User: The target is a DUF1330 domain-containing protein from an Acidimicrobiales bacterium.

Target sequence: MSTHVLVRYEIIDESAYQRYLELAGPTLAPHGGSLVAKGTETHHFEGGDSLSNFALLEFPNPDAAKAWYASDSYAEAKNARNGAGMMTLSIVES

Starting nanobody, numbered sequentially: QVQLQESGGGLVQPGGSLRLSCAASGRTFRLDVDGWFRQAPGKGREFVASILVSDGSTDYTDSVKGRFTISRDNAKNTMYLQMNNLKPEDTATYYCARGSDFGDPRDRGLYWHWGQGTQVTVSS

In silico complex, binder last:
């Protein structure tokens, strides 16, 4: 079984967000993580919020996802993310 | 664990051709990106070409457009770089790399699996 992390986000500063990606992307593989889906909302049937983009990450298990999020290398990326936009990250079960 | 192994480098005269191969092991995800980078002595690794696993979309640095073709055999989990009309300035160690489609495929910071490199030397 694999574990997923749902990232929902909105970009305010594209240069800062690109810097975040450069720092965050390499942090995934040491924890077995990878990007498996991404997209942008193009039409609203009902509801909605300001977070129109998503990325879906996959990890081997919940402990790997939690270790990734708590890692020093991801903490560096989180610091670079300040001011780049709004983001939520959560483990999702299916 | 993804592992990448290049092959096909060598010595060739100007105007010649080489085909590089990069065999990948481990799991491949639909949003993976494969790329070729090269490094001349005393320089950083520079982007050469990329290909998206998902749809085969490609990108090339300007200096190789029309001369180099990147391709991928999904069944073999192997990518290729066909290099035609080689020039002395193409001399470098060539590295294959894999990352994910997070952003600009030219950004080497978005690749985190790397091969060991294969030498290409273009000399008369």
């Amino acid at each position: 079984m694999s574990t997923h992390v749902l990232v929902r986000y909105e970009i305010i500063d594209e240069s800062a967000y690109q810097r975040y990606l450069e720092l965050a992307g390499p942090t995934l593989a040491p924890h077995g993580g990878s990007l498996v889906a991404k997209g942008t909302e193009t039409h609203h049937f009902e509801g909605g919020d300001s977070l129109s983009n998503f990325a879906l990450l996959e990890f081997p298990n919940p402990d790997a996802a939690k270790a990734w999020y708590a890692s020093d290398s991801y903490a560096e990326a989180k610091n670079a993310r300040n001011g780049a936009g709004m983001m939520t990250l959560s483990i999702v079960e299916s | 664990q993804v592992q990448l192994q290049e092959s096909g480098g060598g010595l060739v005269q100007p105007g010649g051709s080489l085909r590089l191969s990069c065999a990948a092991s481990g799991r491949t995800f639909r949003l993976d990106v494969d790329g070729w980078f090269r490094q001349a002595p005393g320089k950083g690794r520079e982007f050469v070409a990329s290909i998206l696993v998902s749809d085969g979309s490609t990108d090339y640095t300007d200096s190789v457009k029309g001369r180099f073709t990147i391709s991928r055999d999904n069944a073999k989990n192997t990518m290729y770089l066909q290099m035609n009309n080689l020039k002395p300035e193409d001399t470098a160690t060539y590295y294959c790399a894999r990352g994910s489609d997070f952003g600009d495929p030219r950004d080497r910071g978005l690749y985190w699996h790397w091969g060991q490199g294969t030498q290409v030397t273009v000399s008369s």

Advisor: Nothing here is measured; every structure and outcome is a prediction.

User: The first trial is Asp104Tyr/Trp112Phe, in the binder's CDR3. Asp104 has no steady contact, and Trp112 rests on the target's Gly25 and Pro26. Is this variant a stronger binder than the starting design?

Advisor: Yes, it is predicted to be stronger and becomes the running best. Tyr104 hydrogen-bonds to the target's Glu14 and lies against Gln18 and Leu21, while Phe112 keeps the old contacts. Covering more helical surface probably helps, though this trial cannot separate the mutations.

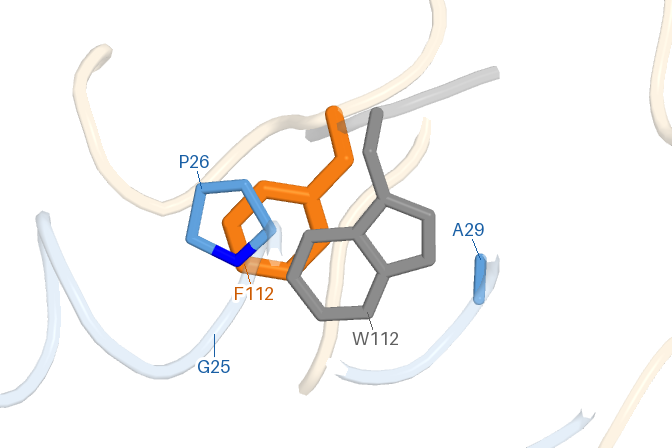
Trp112Phe near the target's Gly25, Pro26 and Ala29, with the old side chain gray, the new one orange and target residues blue. Only one of the repeated predictions is pictured each time, with dashes for its possible hydrogen bonds; a bond that most other predictions lack is treated as absent in the text.

User: In CDR1, Leu31 touches the target's strand at Leu35, Val36 and Ala37. Would Leu31Ile outcompete the running best?

Advisor: No, it is predicted to lose by a wide margin. Ile31 trades Ala37 for Lys38, and the binder's Leu110 leaves the target's Glu22. These small shifts do not readily explain so large a drop.

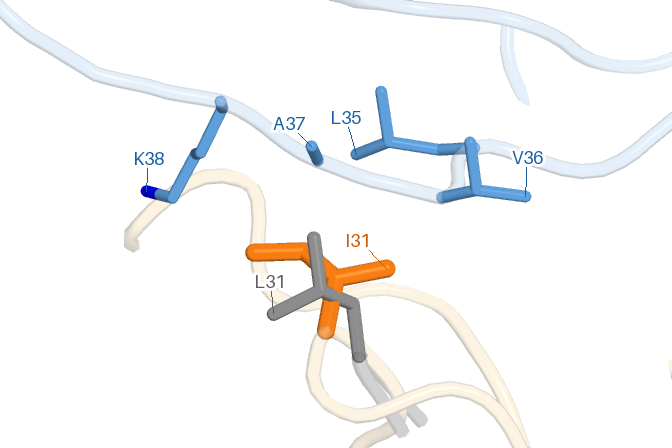
Leu31Ile beside the target's Leu35, Val36, Ala37 and Lys38.

User: Ser100 in CDR3 only grazes the target's Leu35. Would you expect Ser100Val to loosen the binder's hold?

Advisor: No, the modelled hold tightens, and Val100 joins the running best. It packs against Leu35, and the binder's Phe102 gains the target's Gly25. A nonpolar side chain likely suits the neighboring leucine better than a hydroxyl does.

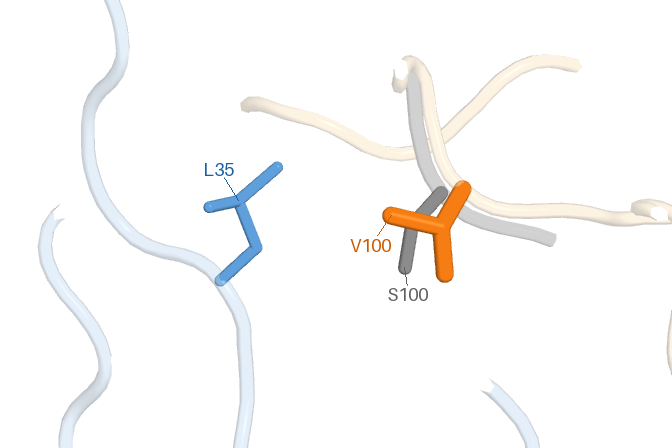
Ser100Val beside the target's Leu35.

User: In CDR3, Phe102 touches the target's Leu21, Gly25 and Leu35, while Tyr104 meets Glu14, Gln18 and Leu21. If I drop Phe102Trp/Tyr104Met from the panel, do I miss a better binder?

Advisor: No, drop it; predicted binding declines sharply. Trp102 exchanges Gly25 for Lys38, and Met104 retains only Gln18, losing the hydrogen bond. Extra bulk at 102 or the missing ring at 104 could be responsible.

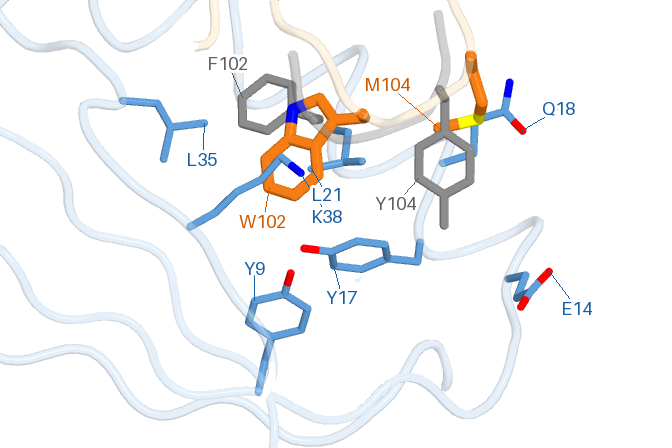
Phe102Trp/Tyr104Met with target residues including Glu14, Gln18, Leu21, Leu35 and Lys38.

User: Phe112 sits on the target's Gly25 and Pro26. Say whether restoring tryptophan, Phe112Trp, raises binding.

Advisor: It doesn't; it lowers predicted binding, so Phe112 stays. Trp112 touches the same residues, while the binder's Phe102 loses Gly25. In this setting, the larger ring may disturb nearby packing without adding any.

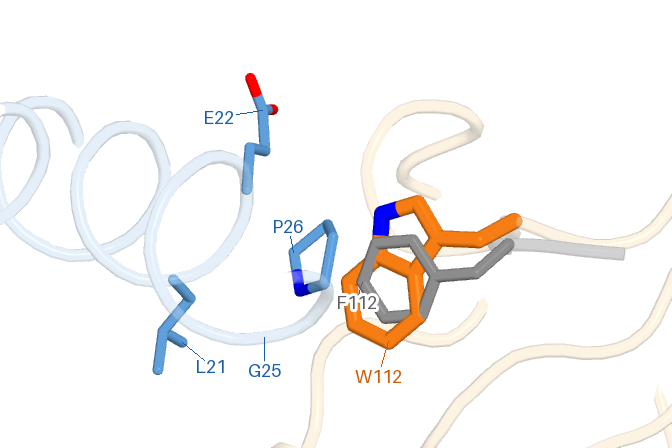
Phe112Trp near the target's Leu21, Glu22, Gly25 and Pro26.

User: Tyr104 lies along the target's Glu14, Gln18 and Leu21, and Phe112 covers Gly25 and Pro26. Weaker or stronger: the binder with Tyr104Thr/Phe112Glu?

Advisor: Much weaker, by prediction, with no reliable bound arrangement. Both rings are gone, and glutamate brings charge to a nonpolar patch, so either mutation could do the damage.

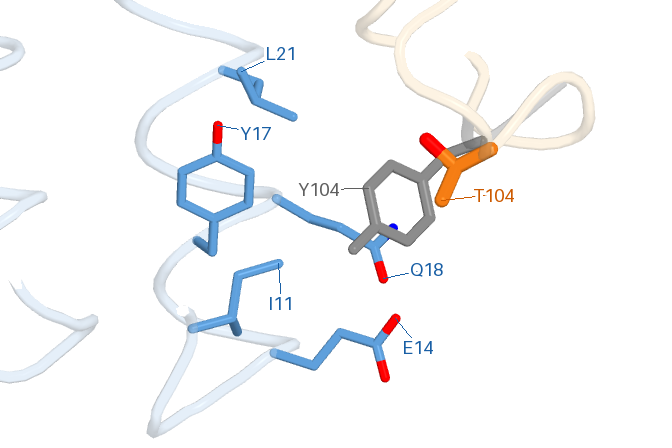
Tyr104Thr, overlaid on the earlier design's pose, near the target's Glu14, Gln18 and Leu21.

User: Leu31 still touches the target's Leu35, Val36 and Ala37, and Phe112 its Gly25 and Pro26. Is the combination Leu31Ile/Phe112Trp a stronger binder than the running best?

Advisor: Yes, it is computed to be stronger, and both mutations carry forward, although each lost alone. Ile31 now keeps Ala37 while adding Lys38, and Trp112 also reaches Leu35. The binder's Arg27 gains a salt bridge to Glu58, and its Gln1 and Phe29 meet Ala29 and Val36, respectively. Some contacts go, including Tyr104's with Leu21.

The pair may seat the binder differently against the strand. Val100 was absent from the earlier Leu31Ile trial, so it could matter too.

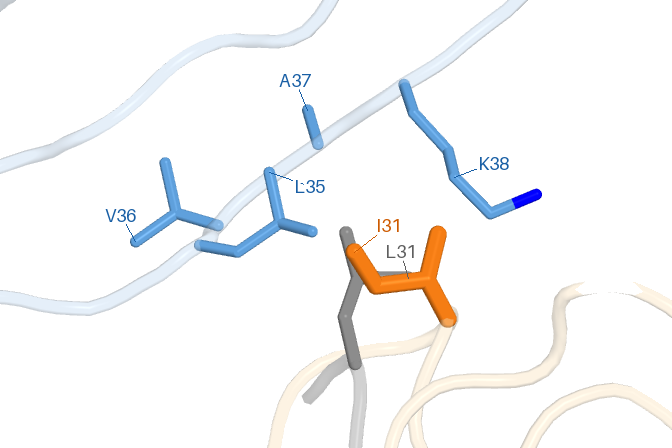
Leu31Ile alongside the target's strand from Leu35 to Lys38.

User: In CDR3, Asp101 has a backbone hydrogen bond with the target's Lys38, and Phe102 touches Leu21, Leu35 and Lys38. Would Asp101Met/Phe102Ile outcompete the running best?

Advisor: No, it would plausibly lose badly; the prediction finds no convincing complex. Methionine removes a negative charge near Lys38, and isoleucine may be too short to bridge helix and strand. Their effects cannot be separated.

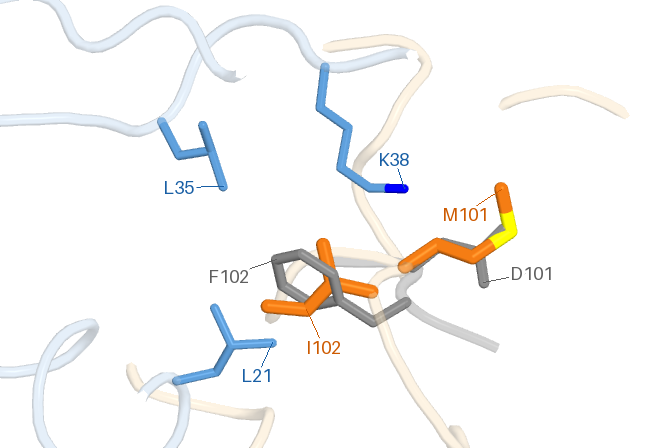
Asp101Met/Phe102Ile, overlaid on the earlier design's pose, with the target's Leu21, Leu35 and Lys38.

User: Phe29 in CDR1 rests on the target's Val36, and Phe102 on Leu21, Leu35 and Lys38. Would you expect Phe29Val/Phe102Ile to loosen the hold?

Advisor: Yes, the predicted hold loosens greatly, and the binder's placement becomes uncertain. Both side chains stay hydrophobic but shrink, which may leave gaps. Ile102 is shared with the previous trial, making it a suspect, though it is never tested alone.

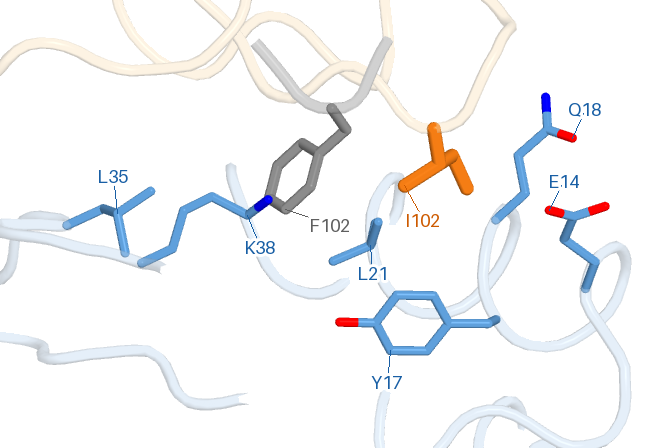
Phe102Ile with target residues including Leu21, Leu35 and Lys38.

User: Phe102Tyr adds a hydroxyl to the ring touching the target's Leu21, Leu35 and Lys38. Would dropping it mean missing a better binder?

Advisor: No, drop it; modelled binding declines. Tyr102 keeps Leu21 and Lys38 but loses Leu35. The space between these leucines seems to prefer a wholly nonpolar ring of phenylalanine's size.

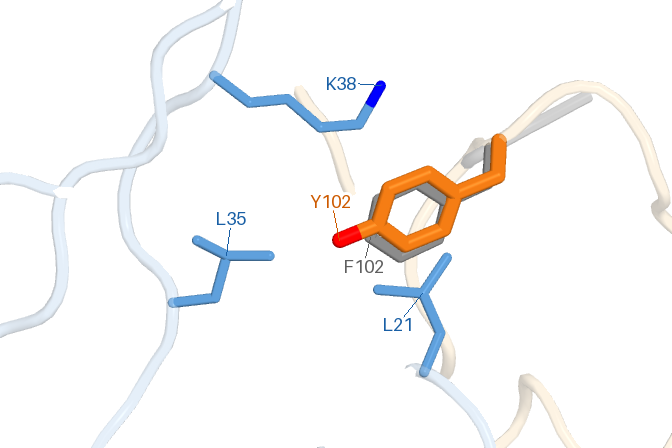
Phe102Tyr among the target's Leu21, Leu35 and Lys38.

User: Ile31 lines the target's strand from Leu35 to Lys38, while Tyr104 hydrogen-bonds to Glu14 and touches Gln18. Say whether Ile31Tyr/Tyr104Gly raises binding.

Advisor: It doesn't; predicted binding falls steeply, leaving no trustworthy pose. Tyrosine may crowd the strand, while glycine removes the side chain facing the helix and could make CDR3 floppier.

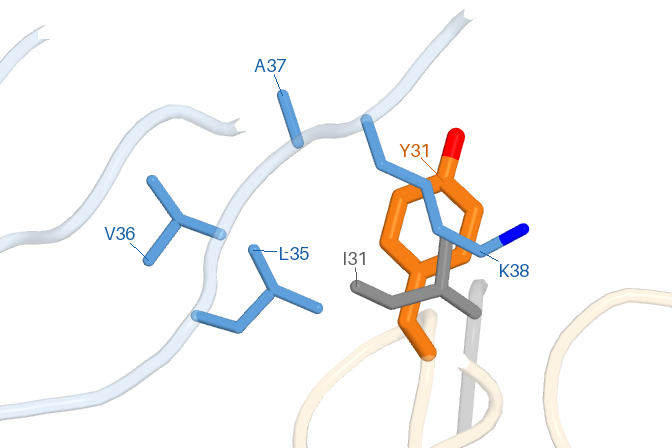
Ile31Tyr beside the target's Leu35, Val36, Ala37 and Lys38.

User: Tyr104Phe removes just the hydroxyl from the residue that hydrogen-bonds to the target's Glu14 and touches Gln18. Weaker or stronger?

Advisor: Neither; the predictions are about level, and the running best keeps Tyr104. Phe104 packs against Glu14 and Gln18 without the hydrogen bond, suggesting that the ring supplies most of this position's value.

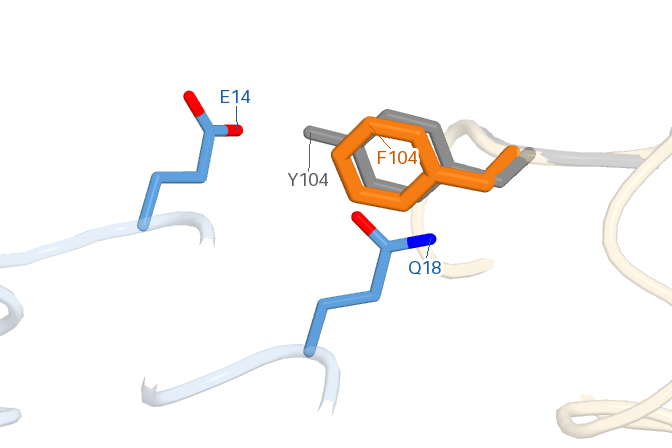
Tyr104Phe beside the target's Glu14 and Gln18.

User: Tyr104 meets the target's Glu14 and Gln18, and Leu110, also in CDR3, touches Leu21 and Glu22. Is Tyr104Glu/Leu110His a stronger binder than the running best?

Advisor: No, it is predicted to be far weaker, with no dependable binding geometry. Glu104 could repel the target's Glu14, and histidine is probably a poorer partner for Leu21. Either might account for the loss.

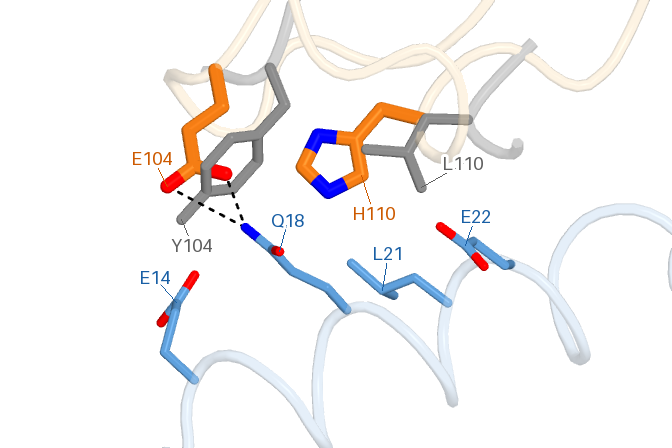
Tyr104Glu/Leu110His near the target's Glu14, Gln18, Leu21 and Glu22.

User: Gly109 in CDR3 just brushes the target's Glu22, while Tyr104 engages Glu14 and Gln18. Would Tyr104Phe/Gly109Pro outcompete the running best?

Advisor: No, it is expected to lose heavily. Phe104 spreads over the target's Ile11, Glu14, Tyr17, Gln18 and Leu21, but Pro109 makes no lasting contact. The binder's Asp107 loses its hydrogen bond to Gln18, and Ile31 leaves Lys38.

Since Tyr104Phe alone is neutral, proline is the likely cause, perhaps by forcing a different loop shape. Broader contact at one position need not mean a better design.

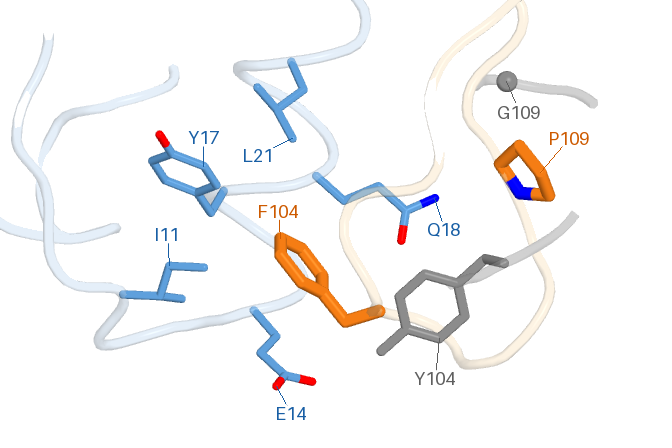
Tyr104Phe/Gly109Pro, with the old binder overlaid on the new pose, near the target's Ile11, Glu14, Tyr17, Gln18 and Leu21.

User: Tyr104Asn puts a small amide where tyrosine hydrogen-bonds to the target's Glu14 and leans on Gln18. Would you expect it to loosen the hold?

Advisor: Yes, the computed hold loosens drastically, and no credible complex emerges. Asparagine can form hydrogen bonds but lacks a ring's reach and surface. With phenylalanine tolerated, this points to aromatic packing as what matters here.

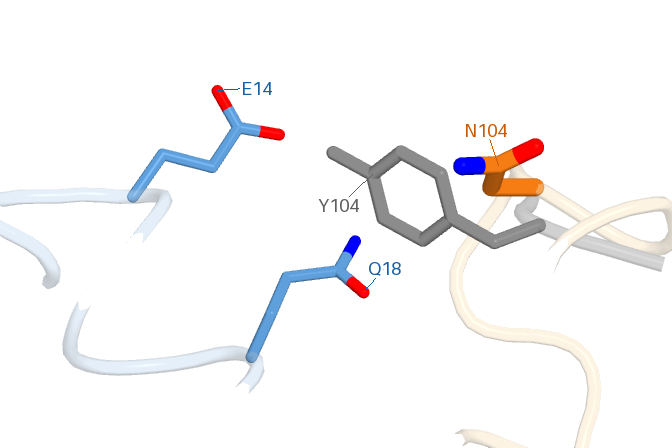
Tyr104Asn near the target's Glu14 and Gln18.

User: Ile31 contacts the target's Leu35 through Lys38, and Leu110 its Leu21 and Glu22. I'm tempted to drop Ile31Tyr/Leu110Thr. Would I miss a better binder?

Advisor: No, drop it; predicted binding is far poorer, and the pose is unresolved. Tyrosine may again be too bulky for the strand, and threonine offers Leu21 less nonpolar surface. Neither mutation is tested alone.

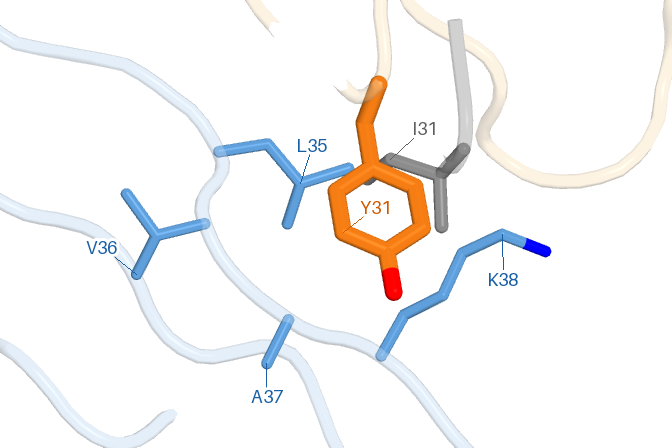
Ile31Tyr next to the target's strand from Leu35 to Lys38.

User: Which design is best overall, and what does this target want?

Advisor: The best comes from the Leu31Ile/Phe112Trp trial. It differs from the start by Leu31Ile, Ser100Val and Asp104Tyr, with Trp112 restored, and is predicted to bind far better, through a confidently modelled interface.

Final sequence: QVQLQESGGGLVQPGGSLRLSCAASGRTFRIDVDGWFRQAPGKGREFVASILVSDGSTDYTDSVKGRFTISRDNAKNTMYLQMNNLKPEDTATYYCARGVDFGYPRDRGLYWHWGQGTQVTVSS

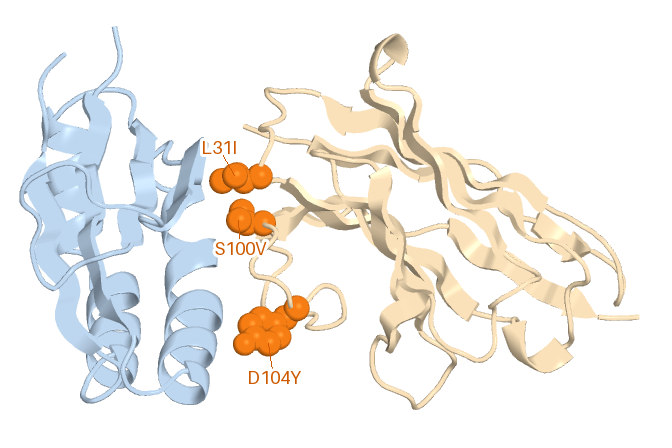
The whole final complex, with the target pale blue, the binder pale orange and side chains that differ from the start as orange spheres.

The predictions favor nonpolar packing across the target's helical face and neighboring strand. On the binder, that means valine at 100 against Leu35, phenylalanine at 102 between Leu21 and Leu35, and tyrosine or phenylalanine at 104 along Glu14 and Gln18. Ile31 on the strand and Trp112 over Gly25 and Pro26 are favored together, with Val100 present.

The best design also keeps Phe29 on the target's Val36 and Leu110 on Leu21, though neither is varied alone. Its polar links run from the binder's Arg27, Asp101 and Asp107 to the target's Glu58, Lys38 and Gln18, respectively.

The predictions disfavor tyrosine at 102, asparagine at 104 and, most likely, proline at 109. On weaker evidence from paired mutations, they also argue against tyrosine at 31, isoleucine or tryptophan at 102, other nonaromatic replacements at 104, polar residues at 110 and glutamate at 112.